The target is the Activator of Hsp90 ATPase homologue 1/2-like C-terminal domain-containing protein from Micrococcaceae.

Target sequence: MEMQTLVIDREFAASREALWEAFTQPARLAGWYGPAGWSVVPGSVEIDLRVGGRQRLEMHSPEHPGQTVPVDAVFSVVRAPEALVNHDGPHDMTLGLIIELSLELAEAPGGARLTLNQGPLPSEVVPSARAAWESALGKLERLLAAG

Starting minibinder sequence: MDLVKELIEIFEDFDENDEEWSIDEKFDFIEYLGKNKDELIEKIKGLDKEKRDEFLKIYREFINKHPDKLGFLWFFMVQFRDEVVKN

This is the structural model for those sequences.
């Protein structure tokens, strides 16, 4: 099984601080997290925003009633407003993997740039994971534009 | 030779054995589904409506029986189905 790290670079017409809040404030995260068709289960987001703190949430879809997809991660880097790293797993959803999610936020003309790294992932899953993140980040872009 | 029939047989074998796939078997299935993804989508979309609907019913029933035991394979399989039904 070949493993890869997904890398996404994306610019937003929003400040680093607005992006930071969108990833770190439970109410903000709940408004965009998950690919199109999925949304955060109300009240499920728990964030203890510190190194060693936990990030937990659940996602659900009306097309898959009675089913949820969890995140259960621990932060290893919390450097507001520019760097956030967590590690999800090991647990059943990660198939025993420890999956790192790394976010870097930099100032850019007209707003900010997000660099997202996620891995290790099976190479076969990377295109689906990319599509899921791009879909979620589209929701984030719309959320930030609205307000 | 027929990837759609092969996939259905994999589902049937899983159900007959009454045992959850091991972590290794789940990764093997990820590799199988990923490597054959484009061909499978093409073949499923090329089925007549009745056969395509029957396949999608079998597929949906499989993922609904095992959502808590497949891990992110379940999420991957859900996304695969969504691609099949998307134009």
């Amino acid at each position: 099984m070949e493993m890869q790290t997904l890398v996404i670079d994306r610019e937003f017409a929003a400040s680093r601080e607005a992006l930071w809040e969108a990833f770190t404030q439970p109410a903000r995260l709940a408004g965009w997290y998950g690919p199109a068709g999925w949304s955060v289960v109300p009240g499920s987001v728990e964030i203890d925003l510190r190194v060693g703190g936990r990030q937990r949430l659940e996602m659900h879809s009306p097309e898959h009633p009675g089913q949820t997809v969890p995140v259960d991660a621990v932060f290893s880097v919390v450097r507001a407003p520019e760097a956030l790293v967590n590690h999800d797993g090991p647990h059943d959803m990660t198939l025993g993997l420890i999956i790192e999610l790394s976010l870097e936020l930099a100032e850019a003309p007209g707003g900010a740039r997000l660099t997202l790294n996620q891995g290790p992932l099976p190479s076969e899953v990377v295109p689906s994971a990319r599509a899921a993140w791009e879909s979620a980040l589209g929701k984030l872009e719309r959320l930030l534009a609205a307000g | 030779m027929d990837l759609v029939k092969e996939l259905i047989e994999i589902f049937e074998d899983f159900d007959e054995n009454d045992e959850e796939w091991s972590i290794d078997e789940k990764f093997d299935f990820i590799e199988y589904l990923g490597k054959n993804k484009d061909e499978l989508i093409e073949k499923i979309k090329g089925l007549d409506k009745e056969k395509r609907d029957e396949f999608l019913k079998i597929y949906r029933e499989f993922i609904n029986k095992h959502p808590d035991k497949l891990g992110f394979l379940w999420f991957f399989m859900v996304q695969f189905r969504d691609e099949v039904v998307k134009n």

Every structure and effect described here comes from computational prediction, not from measurement.

The first mutant, Q79H, gives a predicted gain over the starting design. Binder residue 79, in helix 4, lies against target Ser128 both as glutamine and as histidine. The flat, less flexible ring may settle better on this target helix, although the unchanged contact does not establish a cause. The mutant becomes the parent, the best design so far and the basis for further edits.

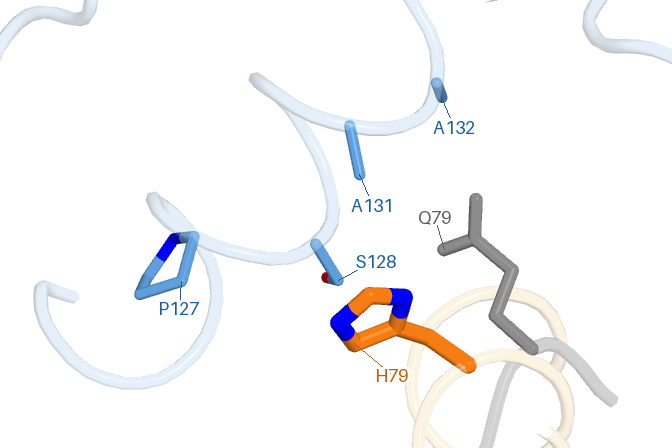
Q79H near target Pro127, Ser128, Ala131 and Ala132, with the old side chain in gray, the new one in orange and target residues in blue. Only one of the repeated predictions is pictured each time, with dashes for its possible hydrogen bonds; some don't hold up in repeat predictions, and the text doesn't count them.

With F76V, the modelled interaction gets much weaker. In the parent, Phe76 of helix 4 covers target Glu124 and Val125, while the mutant cannot be placed reliably on the target. Among its present neighbors, the smaller valine may leave too much space unfilled. The parent is kept.

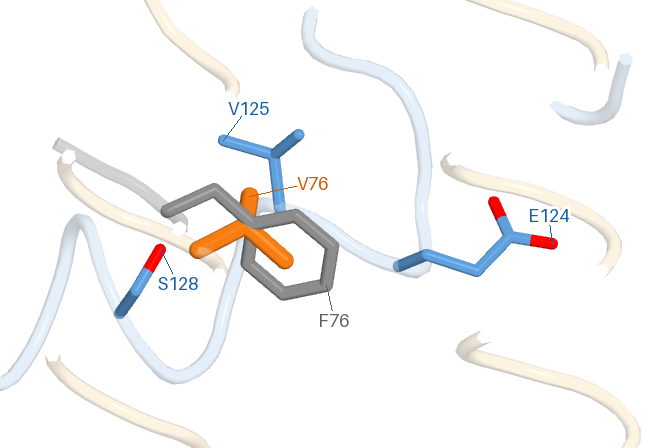
F76V beside target Glu124, Val125 and Ser128.

P67G is expected to help. Binder Pro67, in the loop between helices 3 and 4, rests on target Gln67, which the glycine only grazes. Since direct contact shrinks, the benefit plausibly comes from a freer backbone that lets the loop adjust to the target. The edit is carried forward.

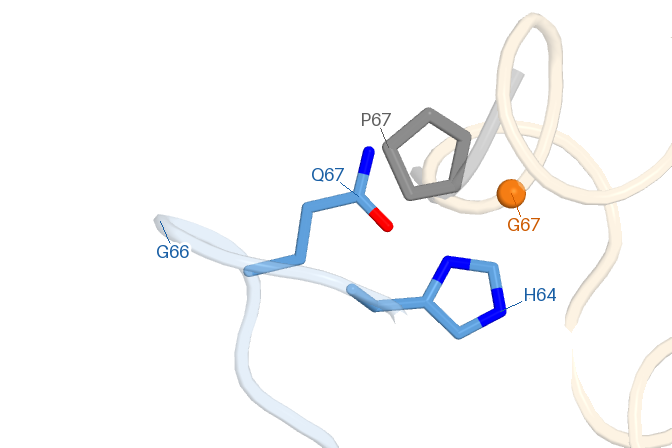
P67G beside target His64, Gly66 and Gln67.

K26Y+I63F+R81Q leaves the predicted interaction about the same. In helix 2, Lys26 lies on target Leu95, but Tyr26 finds no lasting partner, and binder Ile23 and Phe27 also lose that leucine. Binder residue 63 stays marginal as phenylalanine. In helix 4, Gln81 trades the salt bridge from Arg81 to target Glu63 for simple contact with it and a hydrogen bond to target His64. These shifts may cancel, and none of the edits is kept.

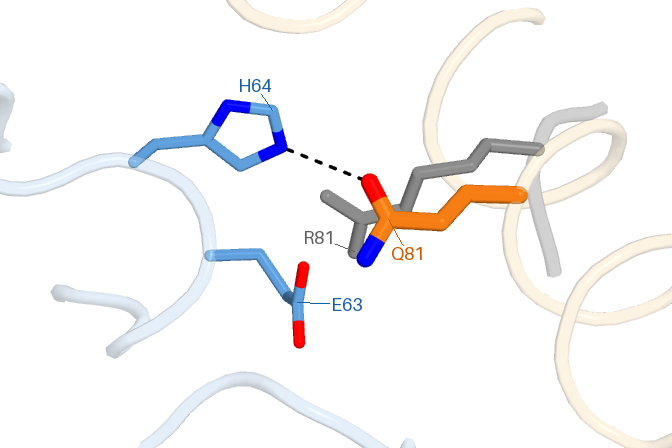
R81Q near target Glu63 and His64, with the old binder laid onto the new pose.

N64D brings a predicted loss. Binder Asn64, in helix 3, only brushes target Glu63 and His64, whereas Asp64 makes a backbone hydrogen bond with target Gln67. Binder Arg60 also gains a hydrogen bond to the backbone of target Glu63. These added contacts do not explain the loss, and the parent stands.

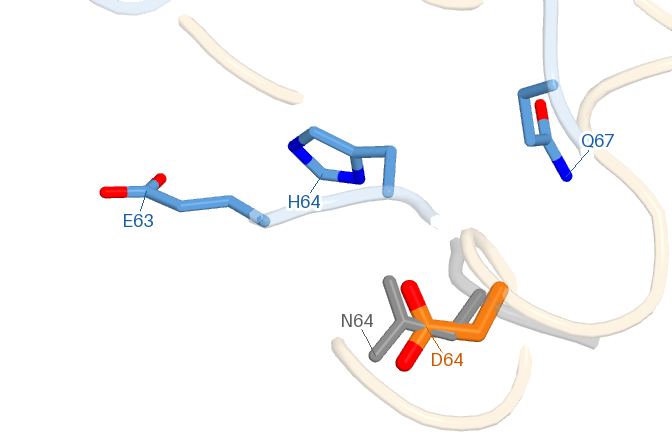
N64D beside target Glu63, His64 and Gln67.

F27K+I30S+F72R is expected to hurt badly, and the model finds no dependable binding position. In the parent, Phe27 and Ile30 of helix 2 and Phe72 of helix 4 together cover a largely nonpolar target patch that includes Met1, Met93, Leu95, Leu97, Ile99, Pro122 and Val125. Burying two charges and a hydroxyl there is probably costly, though the share of each edit is unknown. The mutant is dropped.

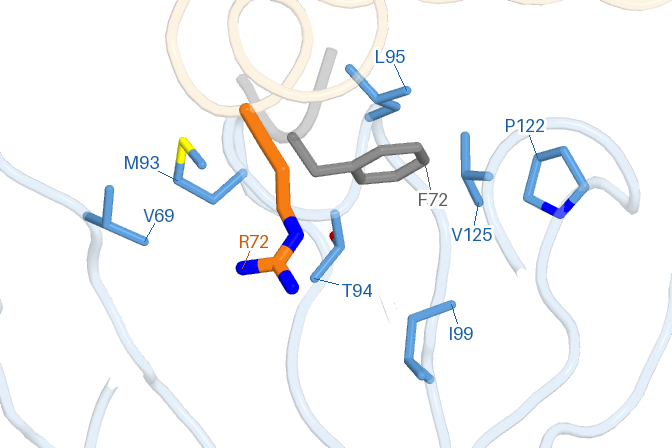
F72R among target Val69, Met93, Thr94, Leu95, Ile99, Pro122 and Val125.

The modelled interaction gets stronger with F72L+W74F+F76V, all in helix 4. Leu72 reaches fewer target residues than Phe72 but retains Thr94, Leu95 and the backbone-to-backbone hydrogen bond with Met93. Phe74 lies against target Trp38 and His64, as Trp74 did. Val76 keeps target Val125 but gives up Glu124, and binder His79 gains target Pro127. Because F76V alone was a large predicted loss, its effect evidently depends on context, and shrinking these side chains together may let the helix seat differently. All three edits enter the parent.

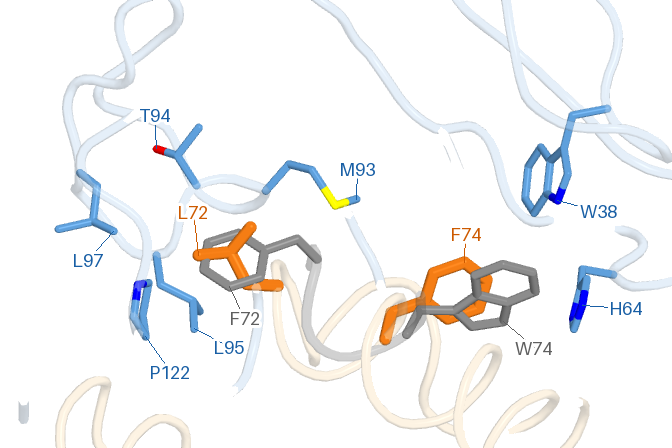
F72L and W74F with target Trp38, His64, Met93, Thr94, Leu95, Leu97 and Pro122.

D68R+F75I+R81E yields a predicted gain. Loop residue Asp68 offers only a backbone hydrogen bond with target Gln67. Arg68 keeps it, forms a salt bridge with target Glu58, hydrogen bonds to target Thr68 and lies along target Pro70. In helix 4, Ile75 preserves the contacts of Phe75 with target Val69 and Met93, while Glu81 just reaches target His64, where Arg81 had no stable partner. Binder Arg60 and Asn64 also form new bonds to target Glu63. The long, positive Arg68 is a plausible contributor, but it is not tested alone. This mutant becomes the parent.

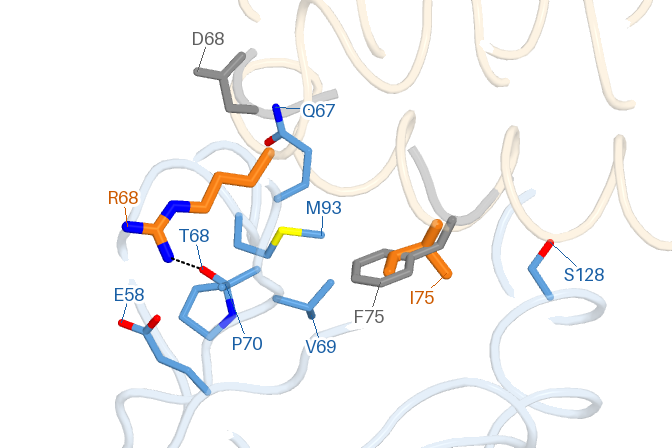
D68R and F75I with target Glu58, Gln67, Thr68, Val69, Pro70, Met93 and Ser128.

F27H+R60M+K65R weakens the modelled interaction. Binder His27 keeps target Met1 and Leu95 but loses Leu97 and Pro122, which Phe27 also covered. In helix 3, Met60 rests on target His64 in place of the salt bridge and hydrogen bond between Arg60 and target Glu63. Arg65 lacks even the faint contact of Lys65 with target Gln67. Poorer nonpolar coverage and the missing charge pair could both contribute. The parent is unchanged.

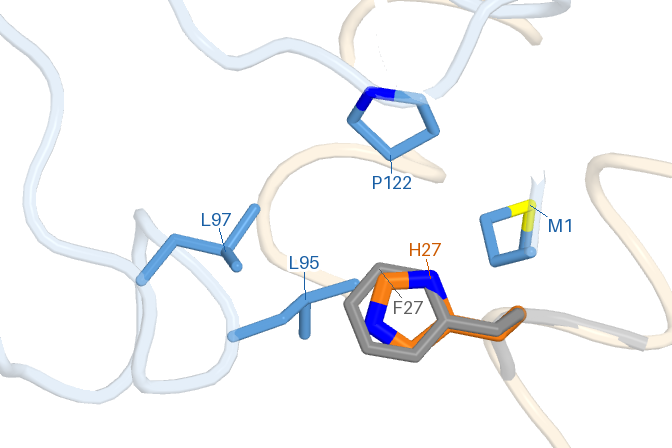
F27H beside target Met1, Leu95, Leu97 and Pro122.

A large predicted loss follows from R60P. Binder Pro60 has no consistent partner, so both bonds from Arg60 to target Glu63 disappear, along with the hydrogen bond from binder Asn64 to that residue's backbone. A new salt bridge from binder Lys86 to the same glutamate does not compensate. Proline lacks a backbone amide hydrogen and may also distort helix 3. Arg60 stays.

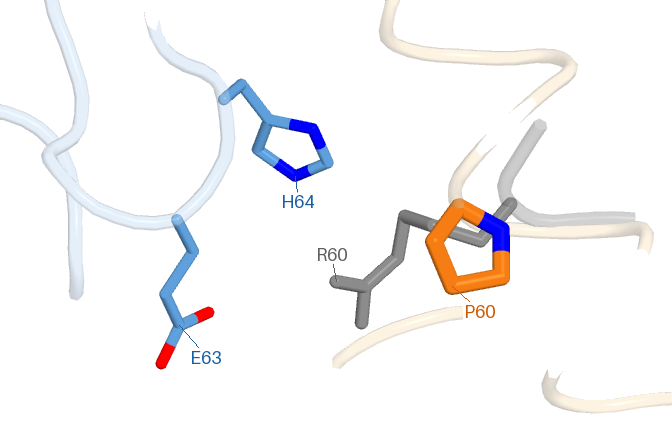
R60P near target Glu63 and His64.

R60A+N64D+V78F is expected to hurt. Binder Ala60 gives up the bonds from Arg60 to target Glu63. Asp64 keeps the backbone hydrogen bond with target Gln67 but loses the hold of Asn64 on target Glu63 and His64. In helix 4, Phe78 leans on target Trp38, which Val78 hardly reaches. The lost polar contacts seem to outweigh the added packing, and the edits are discarded.

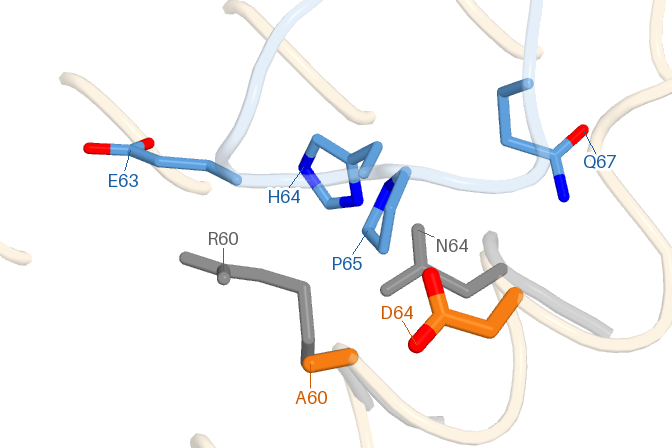
N64D and R60A with target Glu63, His64, Pro65 and Gln67.

With I30N, the modelled interaction gets far weaker and the binder's placement becomes uncertain. Ile30 in helix 2 sits against target Glu124 and Val125. Asparagine is similar in size but polar, so this single edit suggests that the site needs a hydrophobic side chain, in line with the earlier mutant containing I30S. The parent keeps Ile30.

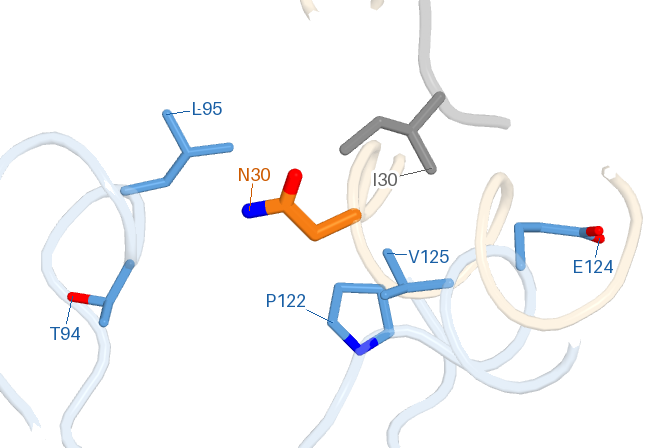
I30N with target Thr94, Leu95, Pro122, Glu124 and Val125, the mutant laid onto the parent's pose.

G71N+V76T+V78I produces a large predicted loss. Loop residue Gly71 skims target Asp92, Met93 and Leu95, whereas Asn71 presses on all three and hydrogen bonds to the Asp92 backbone. Binder Thr76 loosens the contact of Val76 with target Val125, and Ile78 sits closer than Val78 to target Trp38 and His64. Elsewhere, binder Phe27 loses target Leu97, binder Asn64 and Arg68 each lose a hydrogen bond, and binder Glu81 approaches the like charge of target Glu63. Crowding at 71 or polarity at 76 may shift the binder, but neither is isolated. The parent is retained.

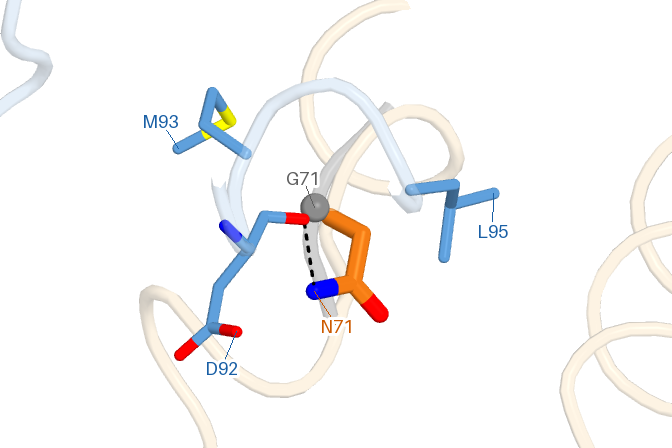
G71N beside target Asp92, Met93 and Leu95.

I63M makes no appreciable predicted difference. In helix 3, Met63 lies against target His64, which Ile63 scarcely meets, and binder Val78 and Glu81 gain contacts nearby. Lost hydrogen bonds from binder Asn64 to target Glu63 and from binder Arg68 to target Gln67 may offset this. The edit is not adopted.

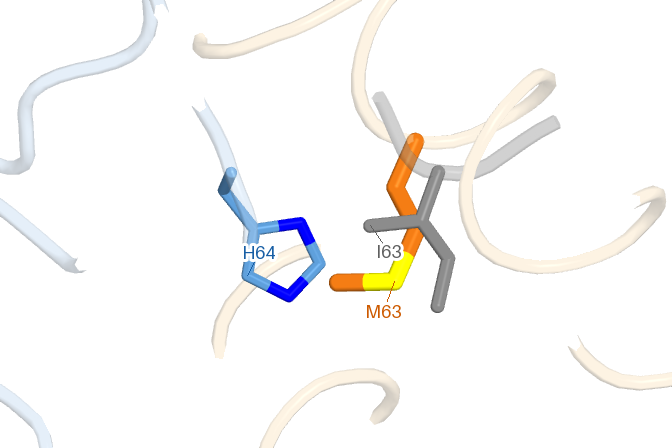
I63M beside target His64.

The modelled interaction holds about level with I63L. Binder Leu63 also makes fuller contact with target His64 than Ile63 does, and binder Asn64 again loses its hydrogen bond to the backbone of target Glu63. Extra packing from this position appears to bring no net benefit, so Ile63 remains.

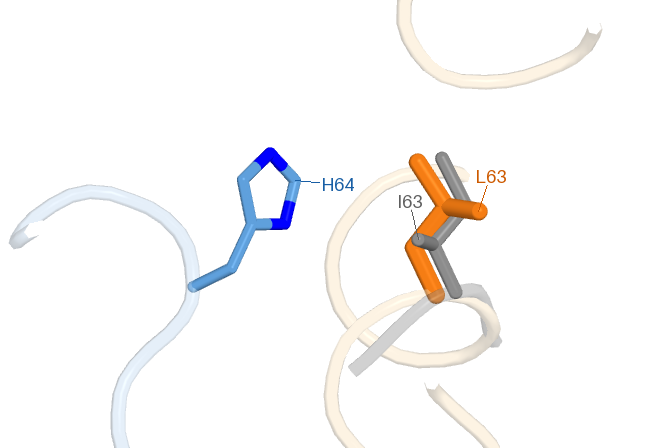
I63L beside target His64.

N64D, made on the current parent, is predicted to be roughly neutral. Binder Asp64 keeps hydrogen bonds with target His64 and Gln67, but loses the packing of Asn64 against the histidine and its bond to the backbone of target Glu63. The contrast with the earlier predicted loss suggests that the rest of the interface can buffer this edit. It also points toward R60A or V78F, alone or in combination with it, as the problem in R60A+N64D+V78F. Asn64 is kept.

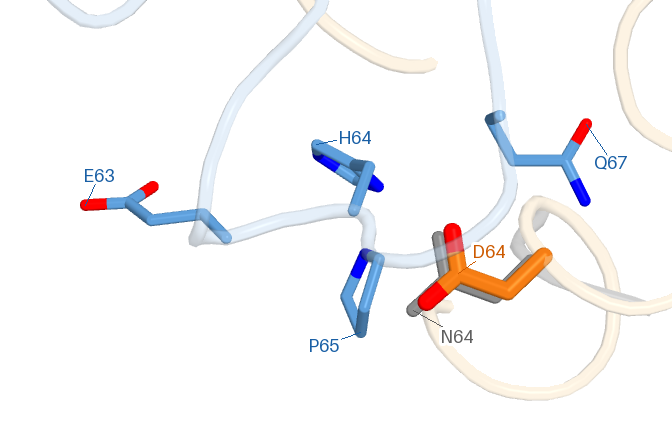
N64D with target Glu63, His64, Pro65 and Gln67.

The best design overall carries P67G+D68R+F72L+W74F+F75I+F76V+Q79H+R81E. It has a confidently modelled interface and shows a large predicted gain over the start.

Final sequence: MDLVKELIEIFEDFDENDEEWSIDEKFDFIEYLGKNKDELIEKIKGLDKEKRDEFLKIYREFINKHGRKLGLLFIVMVHFEDEVVKN

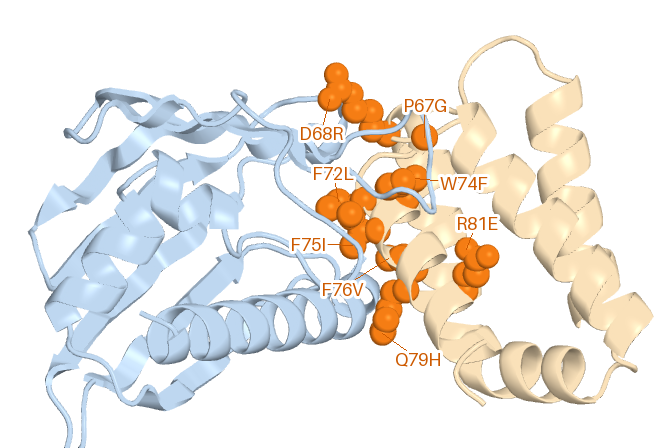
The whole final complex, with the target in pale blue, the binder in pale orange and side chains that differ from the start as orange spheres.

The predictions favor hydrophobic coverage of the target patch around Leu95, Pro122 and Val125, supplied by binder Phe27, Ile30 and Leu72, with Ile23 and Lys26 also resting on the leucine. Along helix 4, they favor a set of moderately sized nonpolar side chains: Leu72, which also pairs its backbone with target Met93, Phe74 on target Trp38 and His64, Ile75 on target Val69 and Met93, and Val76 on target Val125. Binder His79 adds a hydrogen bond to target Ser128 and contact with target Ala131.

On the polar side of the site, the preferred design places binder Arg60 and Arg68 opposite target Glu63 and Glu58, with binder Asn64 bonding to the target's Glu63 to Gln67 loop and a flexible glycine at binder position 67. Binder position 63 tolerates several hydrophobic residues. The predictions argue against a polar residue at binder position 30, proline at 60 and shrinking Phe76 on its own. Less directly, since the edits came in groups, they also discourage polar or charged residues at 27, 72 and 76, removing the positive charge at 60 and enlarging Gly71.